The target is a phage protein with this sequence: MKSIEEYYAIARVLFLEAHPEIKTGIAQLTDADAAKLGMTLSQLQDMQTDRAYAAFTREKKLDGMLFAIQLAEPDKAVAAEAIEAYLRQHATALGMTWEEFCIKNEL

The starting binder is a nanobody, numbered sequentially along its chain: QVQLAESGGGLVQPGGSLRLSCSASGGTFRIIIMGWYRQAPGKQRELVASIIAVKNGITNYADSVKGRFTISRDNVEKRVYLEMNNLKPEDTAVYYCNAAKARSSYWGQGTQVTVSS

Modelled complex:
């Protein structure tokens, strides 16, 4: 399985392909736009991509990482491994055992 | 071993609807993803729809079926459904239920869907 960062990097690309109006708006950013913010054009484009992705997942009430893994990993056994690893970290953060988390979430 | 049983396939006219059902039994604890694949004659098997098996689970669809097909899941009964609307001849295929655990996946026997006038 890939790292969380690798899955998100793939998912960002696929997200932009699915939203050509957003992709076009980001492509129209200029070096002058970035210089006003003290960053490179590449950095500004990455920041605006992250903001668009976050806004979309928030509007749709989706967990951003679960959405990224499902979008970016075509091998569903590998995706299931990555999702379980992510969810186990979430269960630990909530102070739950994995079994308690699975029961509560009907897993 | 997870055992999957599909039902609901058949012959339907273009523009028609079908509802596929899949039930999972056996070692169903920690199934993370359930979904539907299809394989038409002479083509590779392709993902149709998937759902993450948690409360408020996230769905994913092939572009060719978006807006026409809906996947849903009964988490208590470990069943998954595929509601297929506005069916087209190009939807003709054997449809397979799939369940994925970490590092493993399980398949049903398949159910035939035929869309023909």
């Amino acid at each position: 399985m890939k790292s969380i960062e690798e899955y998100y990097a793939i998912a960002r690309v696929l997200f932009l392909e699915a939203h050509p109006e957003i992709k076009t708006g980001i492509a129209q950013l200029t070096d002058a736009d970035a210089a006003k913010l003290g960053m490179t054009l590449s950095q500004l484009q990455d920041m605006q991509t992250d903001r668009a992705y976050a806004a979309f997942t928030r509007e749709k009430k989706l967990d951003g990482m679960l959405f990224a893994i499902q979008l970016a990993e075509p091998d569903k056994a590998v995706a299931a491994e990555a999702i379980e690893a992510y969810l186990r970290q979430h269960a630990t953060a909530l102070g739950m055992t994995w079994e308690e988390f699975c029961i509560k979430n009907e897993l | 071993q997870v055992q999957l049983a599909e039902s609901g396939g058949g012959l339907v006219q273009p523009g028609g609807s079908l509802r596929l059902s899949c039930s999972a039994s056996g070692g169903t604890f920690r199934i993370i993803i359930m979904g539907w694949y299809r394989q038409a004659p002479g083509k590779q098997r392709e993902l149709v729809a998937s759902i993450i098996a948690v409360k408020n689970g996230i769905t994913n669809y092939a572009d060719s079926v978006k807006g026409r097909f809906t996947i849903s899941r009964d988490n208590v009964e470990k069943r998954v459904y595929l509601e297929m609307n506005n069916l087209k001849p190009e939807d003709t295929a054997v449809y397979y239920c799939n369940a994925a655990k970490a590092r493993s996946s399980y398949w049903g026997q398949g159910t035939q869907v035929t869309v023909s006038s």

All structures and binding effects described here are computed predictions, not experimental measurements.

What happens with valine in place of Ile33, a binder CDR1 residue that rests against the target's helical Lys76, Ala79, Ala80 and Ile83?

Prediction: The variant ranks about level with the starting nanobody, which remains the working design. Valine keeps the target's Lys76 and Ala80 but no longer reaches Ala79 or Ile83. Small gains elsewhere, including a hydrogen bond from binder Asn60 to the backbone of target Gln70, may offset the loss.

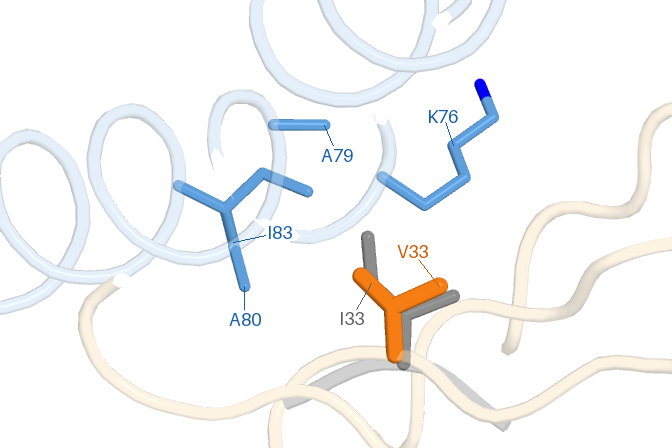
Valine (orange) in place of Ile33 (gray), with target Lys76, Ala79, Ala80 and Ile83 (blue). Each close-up shows one of several predicted models, with close polar atoms joined by dashes; a bond that most other predictions lack is treated as absent in the text.

In the binder's CDR3, Ala100 lies against target Lys76, while Lys101 grazes target Ala77 and Ala80. What follows from valine in place of Ala100 and arginine in place of Lys101?

Prediction: This pair underperforms in silico, and the model cannot place the binder reliably. Crowding by the branched valine is one possibility, but the variant does not separate the two mutations.

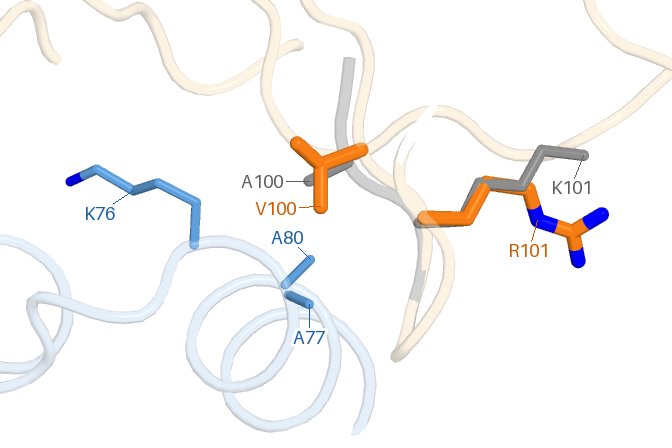
Valine in place of Ala100 and arginine in place of Lys101, with target Lys76, Ala77 and Ala80.

How does CDR1 respond to leucine in place of Ile31 and threonine in place of Ile32? Ile31 only brushes target Leu107, whereas Ile32 nestles among target Ala80, Ile83 and Leu107.

Prediction: By the model, the variant is far less likely to bind, and no dependable complex emerges. A polar hydroxyl facing a nonpolar patch is a plausible cause, though either mutation could contribute.

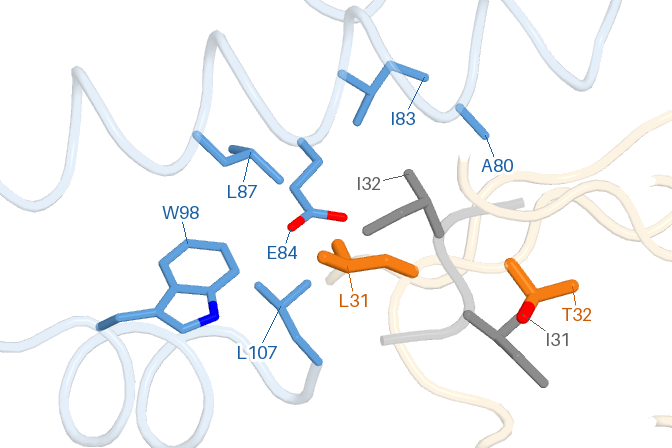
Leucine in place of Ile31 and threonine in place of Ile32, with target Ala80, Ile83, Leu87 and Leu107.

Does charge matter at the edge of CDR3, with aspartate in place of Ser105, which skims target Ala77?

Prediction: The ranking is essentially unchanged, and the working design keeps serine. Aspartate makes the same marginal contact, so its charge probably stays in water.

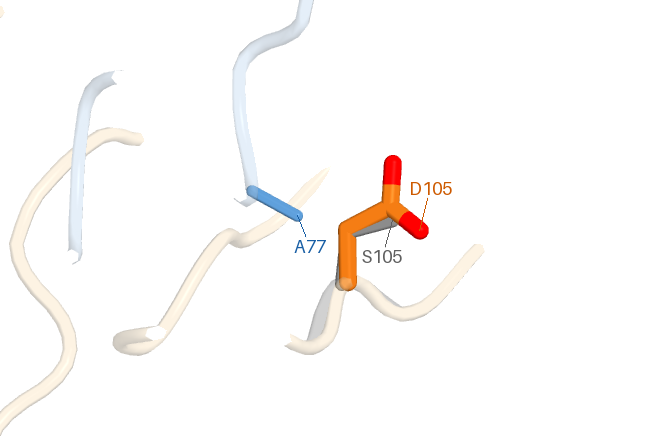
Aspartate in place of Ser105, beside target Ala77.

What about phenylalanine in place of both Ala53 and Arg103? Ala53, in CDR2, just reaches target Glu106 and Leu107. Arg103, in CDR3, leans on target Glu81 and shares a backbone hydrogen bond with target Ala77.

Prediction: The variant is predicted to bind more weakly. Phe53 makes only glancing contacts, and Phe103 keeps Glu81 but loses the bond to Ala77. That loss, or removing a positive charge beside a glutamate, may be responsible, although neither mutation is isolated.

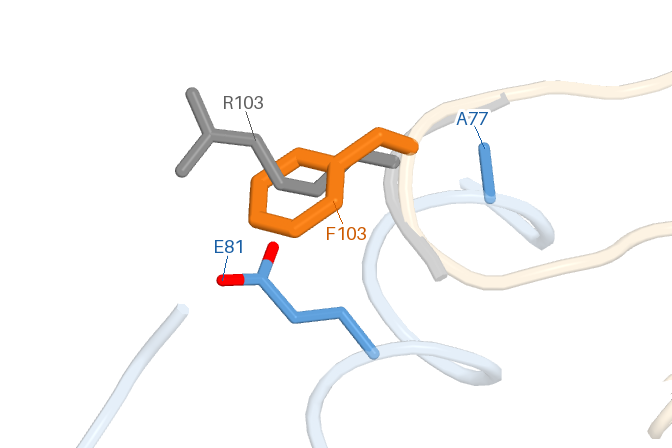
Phenylalanine in place of Arg103, with target Ala77 and Glu81.

Ser50 in CDR2 forms a hydrogen bond with target Gln70. What does threonine in place of Ser50 do?

Prediction: It performs about equally in silico and is not carried forward. Thr50 merely grazes target Lys76, and Gln70 loses its hydrogen bonds to both this position and the backbone of binder Ile58. Those bonds appear to add little, perhaps because water can replace them.

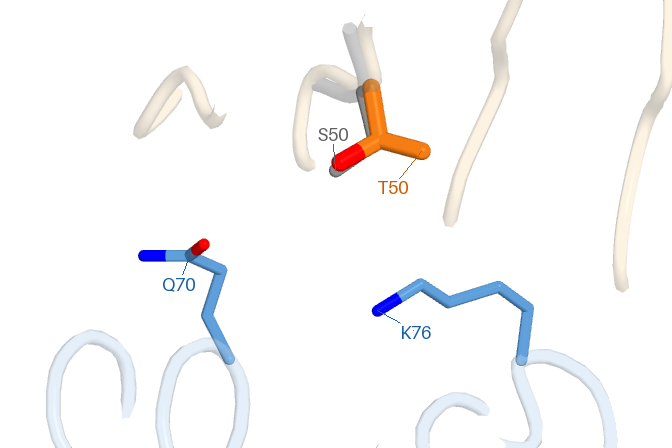
Threonine in place of Ser50, with target Gln70 and Lys76.

Binder Ile51 in CDR2 has only faint contact with target Gln70, as binder Ser105 does with target Ala77. What comes of serine in place of Ile51 plus tryptophan in place of Ser105?

Prediction: The variant ranks far lower, with no trustworthy binding arrangement. This isoleucine usually points into a nanobody's core, so serine may undermine the loop, while the bulky tryptophan could be a separate problem.

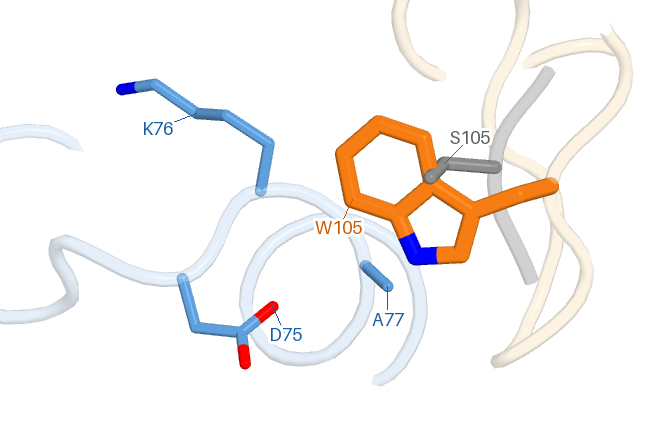
Tryptophan in place of Ser105, with target Asp75, Lys76 and Ala77.

And glutamine in place of Val54, together with leucine in place of Ser105? Val54 in CDR2 sits against target Leu107, and Ser105 lies at the fringe of target Ala77.

Prediction: Binding is expected to be much weaker, and the binder's position becomes uncertain. Glutamine may be too polar for the hydrophobic contact valine makes, but the new leucine could share the blame.

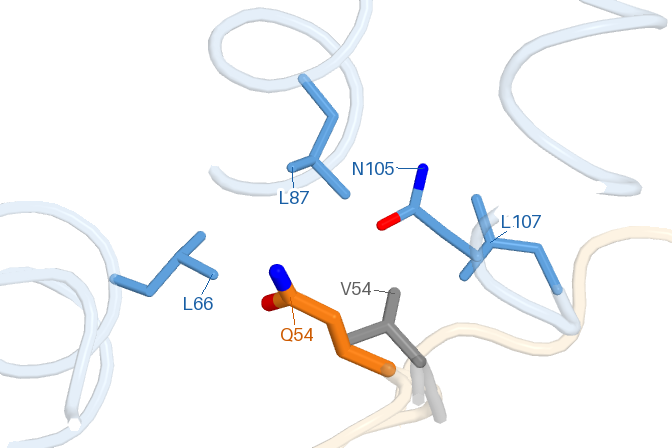
Glutamine in place of Val54, with target Leu66, Leu87, Asn105 and Leu107.

What if the only mutation is phenylalanine in place of Ser105, that loose neighbor of target Ala77?

Prediction: It ranks lower. The ring settles against target Lys76 and Ala77, but binder Ala100 loses its contact with Lys76, and hydrogen bonds to target Gln70 disappear. Since Thr50 sheds those bonds at no evident cost, the likelier explanation is that the ring disturbs how CDR3 sits.

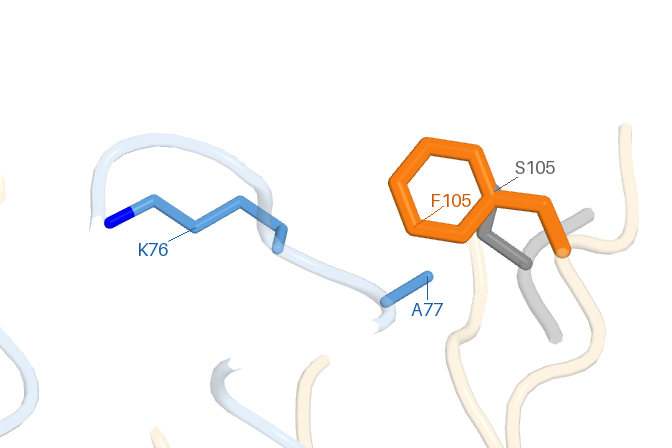
Phenylalanine in place of Ser105, with target Lys76 and Ala77.

How does threonine in place of Ile32 fare alone, given that this isoleucine contacts target Ala80, Ile83 and Leu107?

Prediction: The variant underperforms badly in silico, and the model finds no convincing complex. This mutation is enough to produce a drop like that of the earlier CDR1 pair. The smaller, polar threonine probably cannot cover the hydrophobic patch.

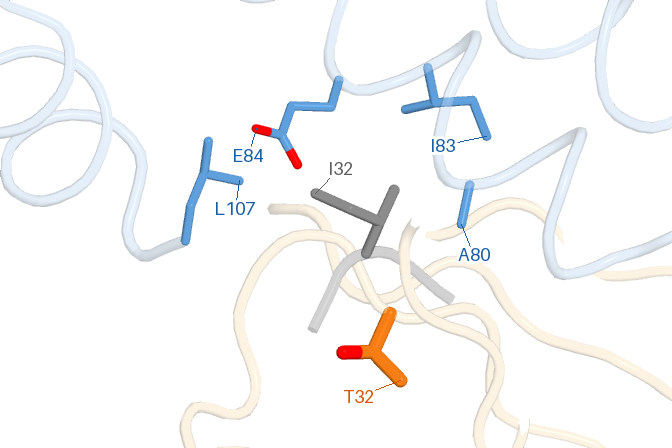
Threonine in place of Ile32, with target Ala80, Ile83, Glu84 and Leu107.

Arg30 in CDR1 sits near the similarly charged target Arg88, and Ala102 in CDR3 touches target Glu81. What is the effect of phenylalanine in place of Arg30 and tyrosine in place of Ala102?

Prediction: The model finds binding far less likely and leaves the docking unresolved. Any relief of charge repulsion seems outweighed, perhaps because one or both rings do not fit.

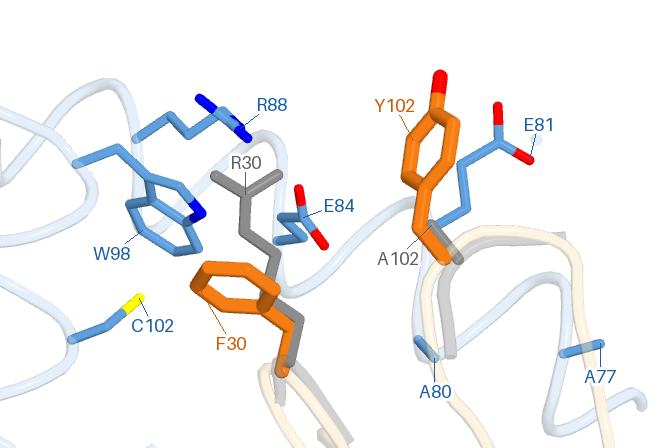
Phenylalanine in place of Arg30 and tyrosine in place of Ala102, with target Glu81, Glu84, Arg88 and Trp98.

How does CDR3 take leucine in place of Ala100, which abuts target Lys76, and lysine in place of Ser104, which brushes target Ala77?

Prediction: The variant ranks much lower and has no reliable placement. Both variants that enlarge Ala100 lose ground, suggesting tight space, but each carries another mutation. Here the added lysine might also repel target Lys76.

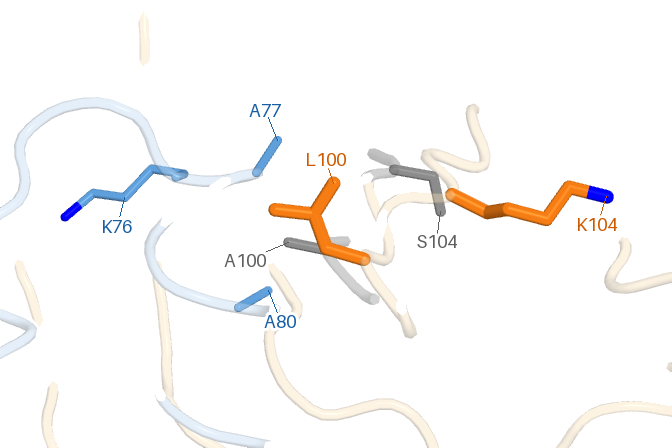
Leucine in place of Ala100 and lysine in place of Ser104, with target Lys76, Ala77 and Ala80.

Binder Ile31 hardly reaches target Leu107. What should we expect from threonine in place of Ile31?

Prediction: The variant is predicted to bind more weakly, with an uncertain binding geometry. So slight a contact does not explain this; the isoleucine may instead support the shape of CDR1.

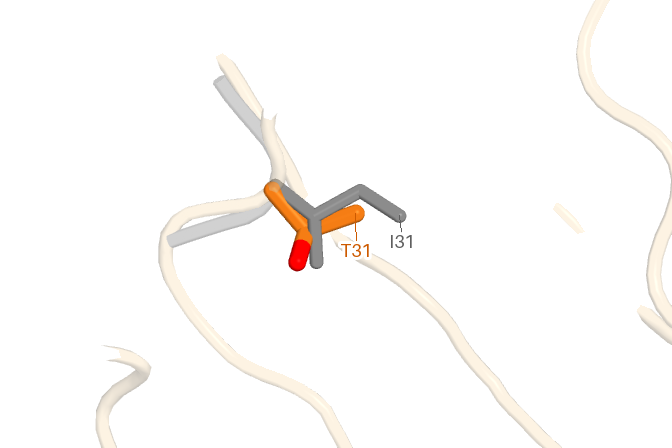
Threonine in place of Ile31, with no target residue near enough to draw.

What does leucine in place of Ala53 do, at a CDR2 position in light contact with target Glu106 and Leu107?

Prediction: This variant outperforms the starting nanobody in silico and becomes the working design. Leucine touches the same residues just as lightly, so the contacts do not account for the gain. It may help steady the loop.

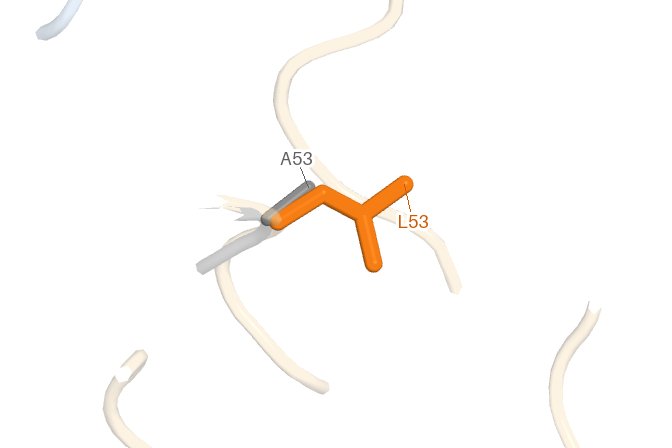
Leucine in place of Ala53, with no target residue near enough to draw.

With Leu53 present, binder Ser50 only skirts target Gln70 and Lys76. What happens with arginine in place of Ser50?

Prediction: Predicted binding is far weaker, and the model cannot settle on a complex. Threonine is tolerated here, so arginine's length, or its positive charge near target Lys76, is the likely difficulty.

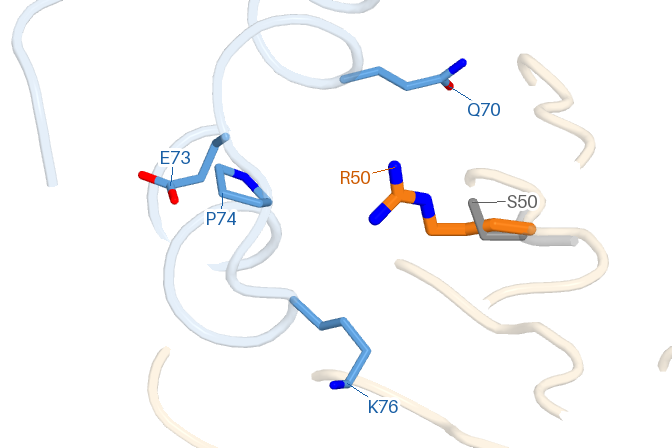
Arginine in place of Ser50, with target Gln70, Glu73, Pro74 and Lys76.

What results from arginine in place of Lys55 and glycine in place of Arg103? Lys55 in CDR2 lies along target Asn105, their backbones hydrogen-bonded. Binder Arg103 has its backbone bond to target Ala77 and its contact with target Glu81.

Prediction: The variant ranks higher, and both mutations join Leu53 in the working design. Arg55 has no consistent target contact, while Gly103 keeps the Ala77 bond, which needs no side chain. Binder Ile32 and Ala102 now reach target Glu84, though Ile32 leaves target Leu107, and binder Asn56 bonds to the backbone of target Lys61. Glycine's flexibility may permit a better fit, but neither mutation can be credited alone.

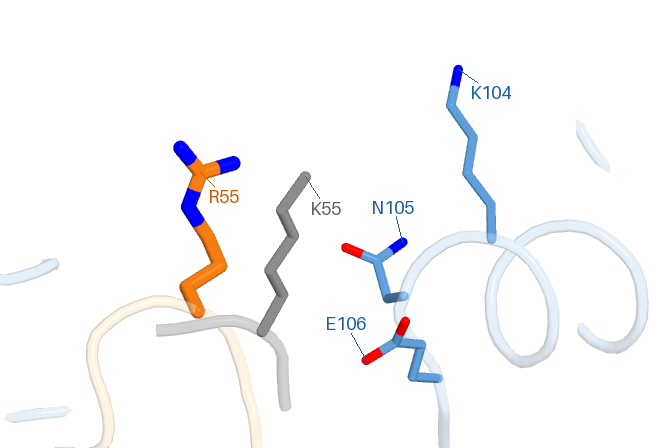
Arginine in place of Lys55, with target Lys104, Asn105 and Glu106.

How does arginine in place of Lys101 do by itself, where the binder's lysine grazes target Ala77 and Ala80?

Prediction: By the model, it is less likely to bind than the working design. Arginine retains the charge and the same faint contacts, leaving the decline unexplained. It may also have contributed to the earlier loss alongside Val100.

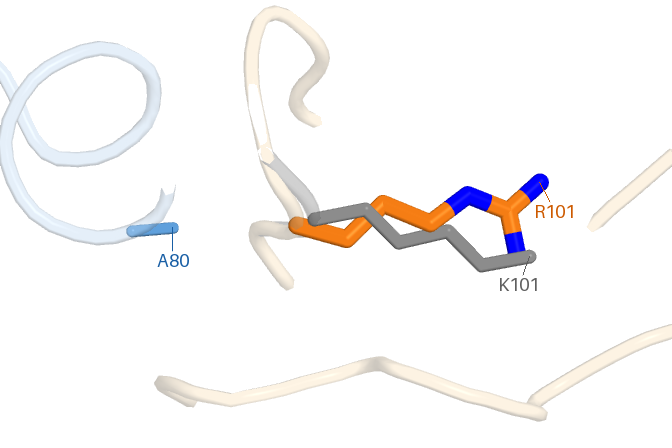
Arginine in place of Lys101, beside target Ala80.

Binder Ala102 now rests against target Glu81 and Glu84. What does arginine in place of Ala102 bring?

Prediction: It underperforms the working design in silico. Arginine keeps both contacts and forms a salt bridge with Glu84, but also approaches target Arg88. Repulsion, along with the cost of confining a long side chain, may outweigh the new ion pair.

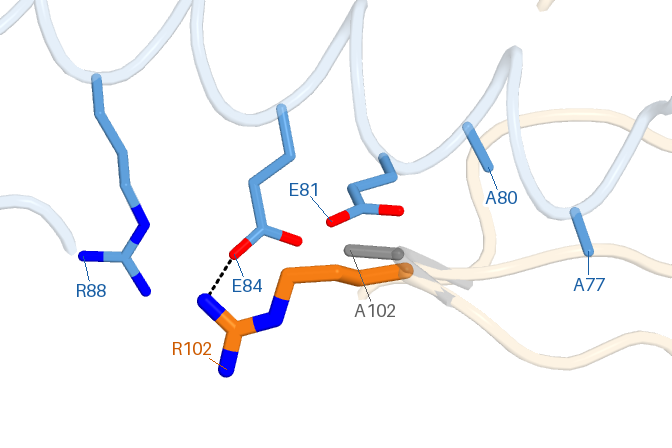
Arginine in place of Ala102, with target Glu81, Glu84 and Arg88.

What about tryptophan in place of Asn56, the CDR2 residue that hydrogen-bonds to the backbone of target Lys61?

Prediction: The variant is predicted to bind more tightly and becomes the working design. Tryptophan forms a hydrogen bond with target Asp63 and lies against it and target Leu87, Phe101 and Asn105. Its broad ring and NH donor probably suit this partly hydrophobic, partly polar surface, outweighing the loss of hydrogen bonds and some packing at target Gln70.

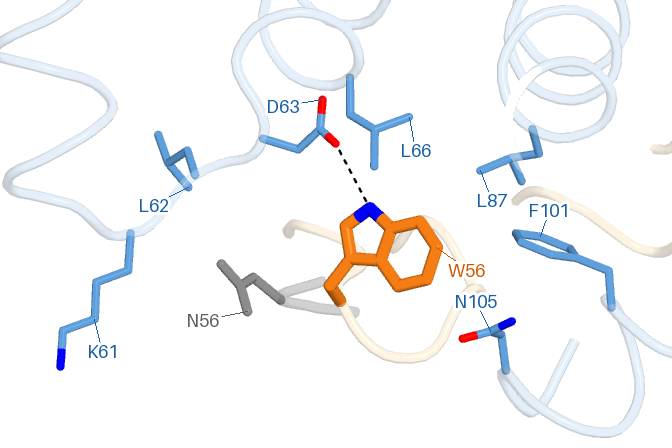
Tryptophan in place of Asn56, with target Lys61, Asp63, Leu87, Phe101 and Asn105.

The best design overall ranks far higher than the start. It has leucine in place of Ala53, arginine in place of Lys55, tryptophan in place of Asn56 and glycine in place of Arg103.

Its sequence is: QVQLAESGGGLVQPGGSLRLSCSASGGTFRIIIMGWYRQAPGKQRELVASIILVRWGITNYADSVKGRFTISRDNVEKRVYLEMNNLKPEDTAVYYCNAAKAGSSYWGQGTQVTVSS

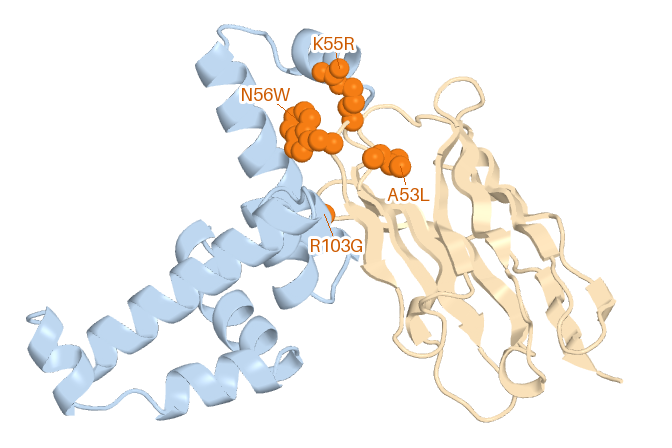
The final complex, with the target pale blue, the binder pale orange and the mutated side chains as orange spheres.

What, then, does this target want from a binder? The predictions favor hydrophobic side chains against its helices. In CDR1, Ile32 and Ile33 cover the surface around target Ala80 and Ile83, and valine is tolerated at position 33. In CDR2, Ile52, Val54 and Ile58 between them meet target Leu62, Leu66, Phe67, Ile83 and Leu87, while Trp56 combines aromatic packing with a hydrogen bond. Leucine at binder position 53 and isoleucine at 31 are favored despite little direct contact.

Hydrogen bonds complete the modelled interface. Binder Gly103 pairs with target Ala77 through the backbone, and in the final complex binder Arg55 does the same with target Asn105, though these two mutations are supported only as a pair. Framework Arg73 and Asn75 hold target Glu106, whereas hydrogen bonds to target Gln70 appear dispensable.

The predictions favor keeping binder positions 50, 102 and 105 small, and less certainly position 100. They argue against threonine at 31 or 32 and against arginine at 50, 101 or 102, even where a salt bridge is on offer.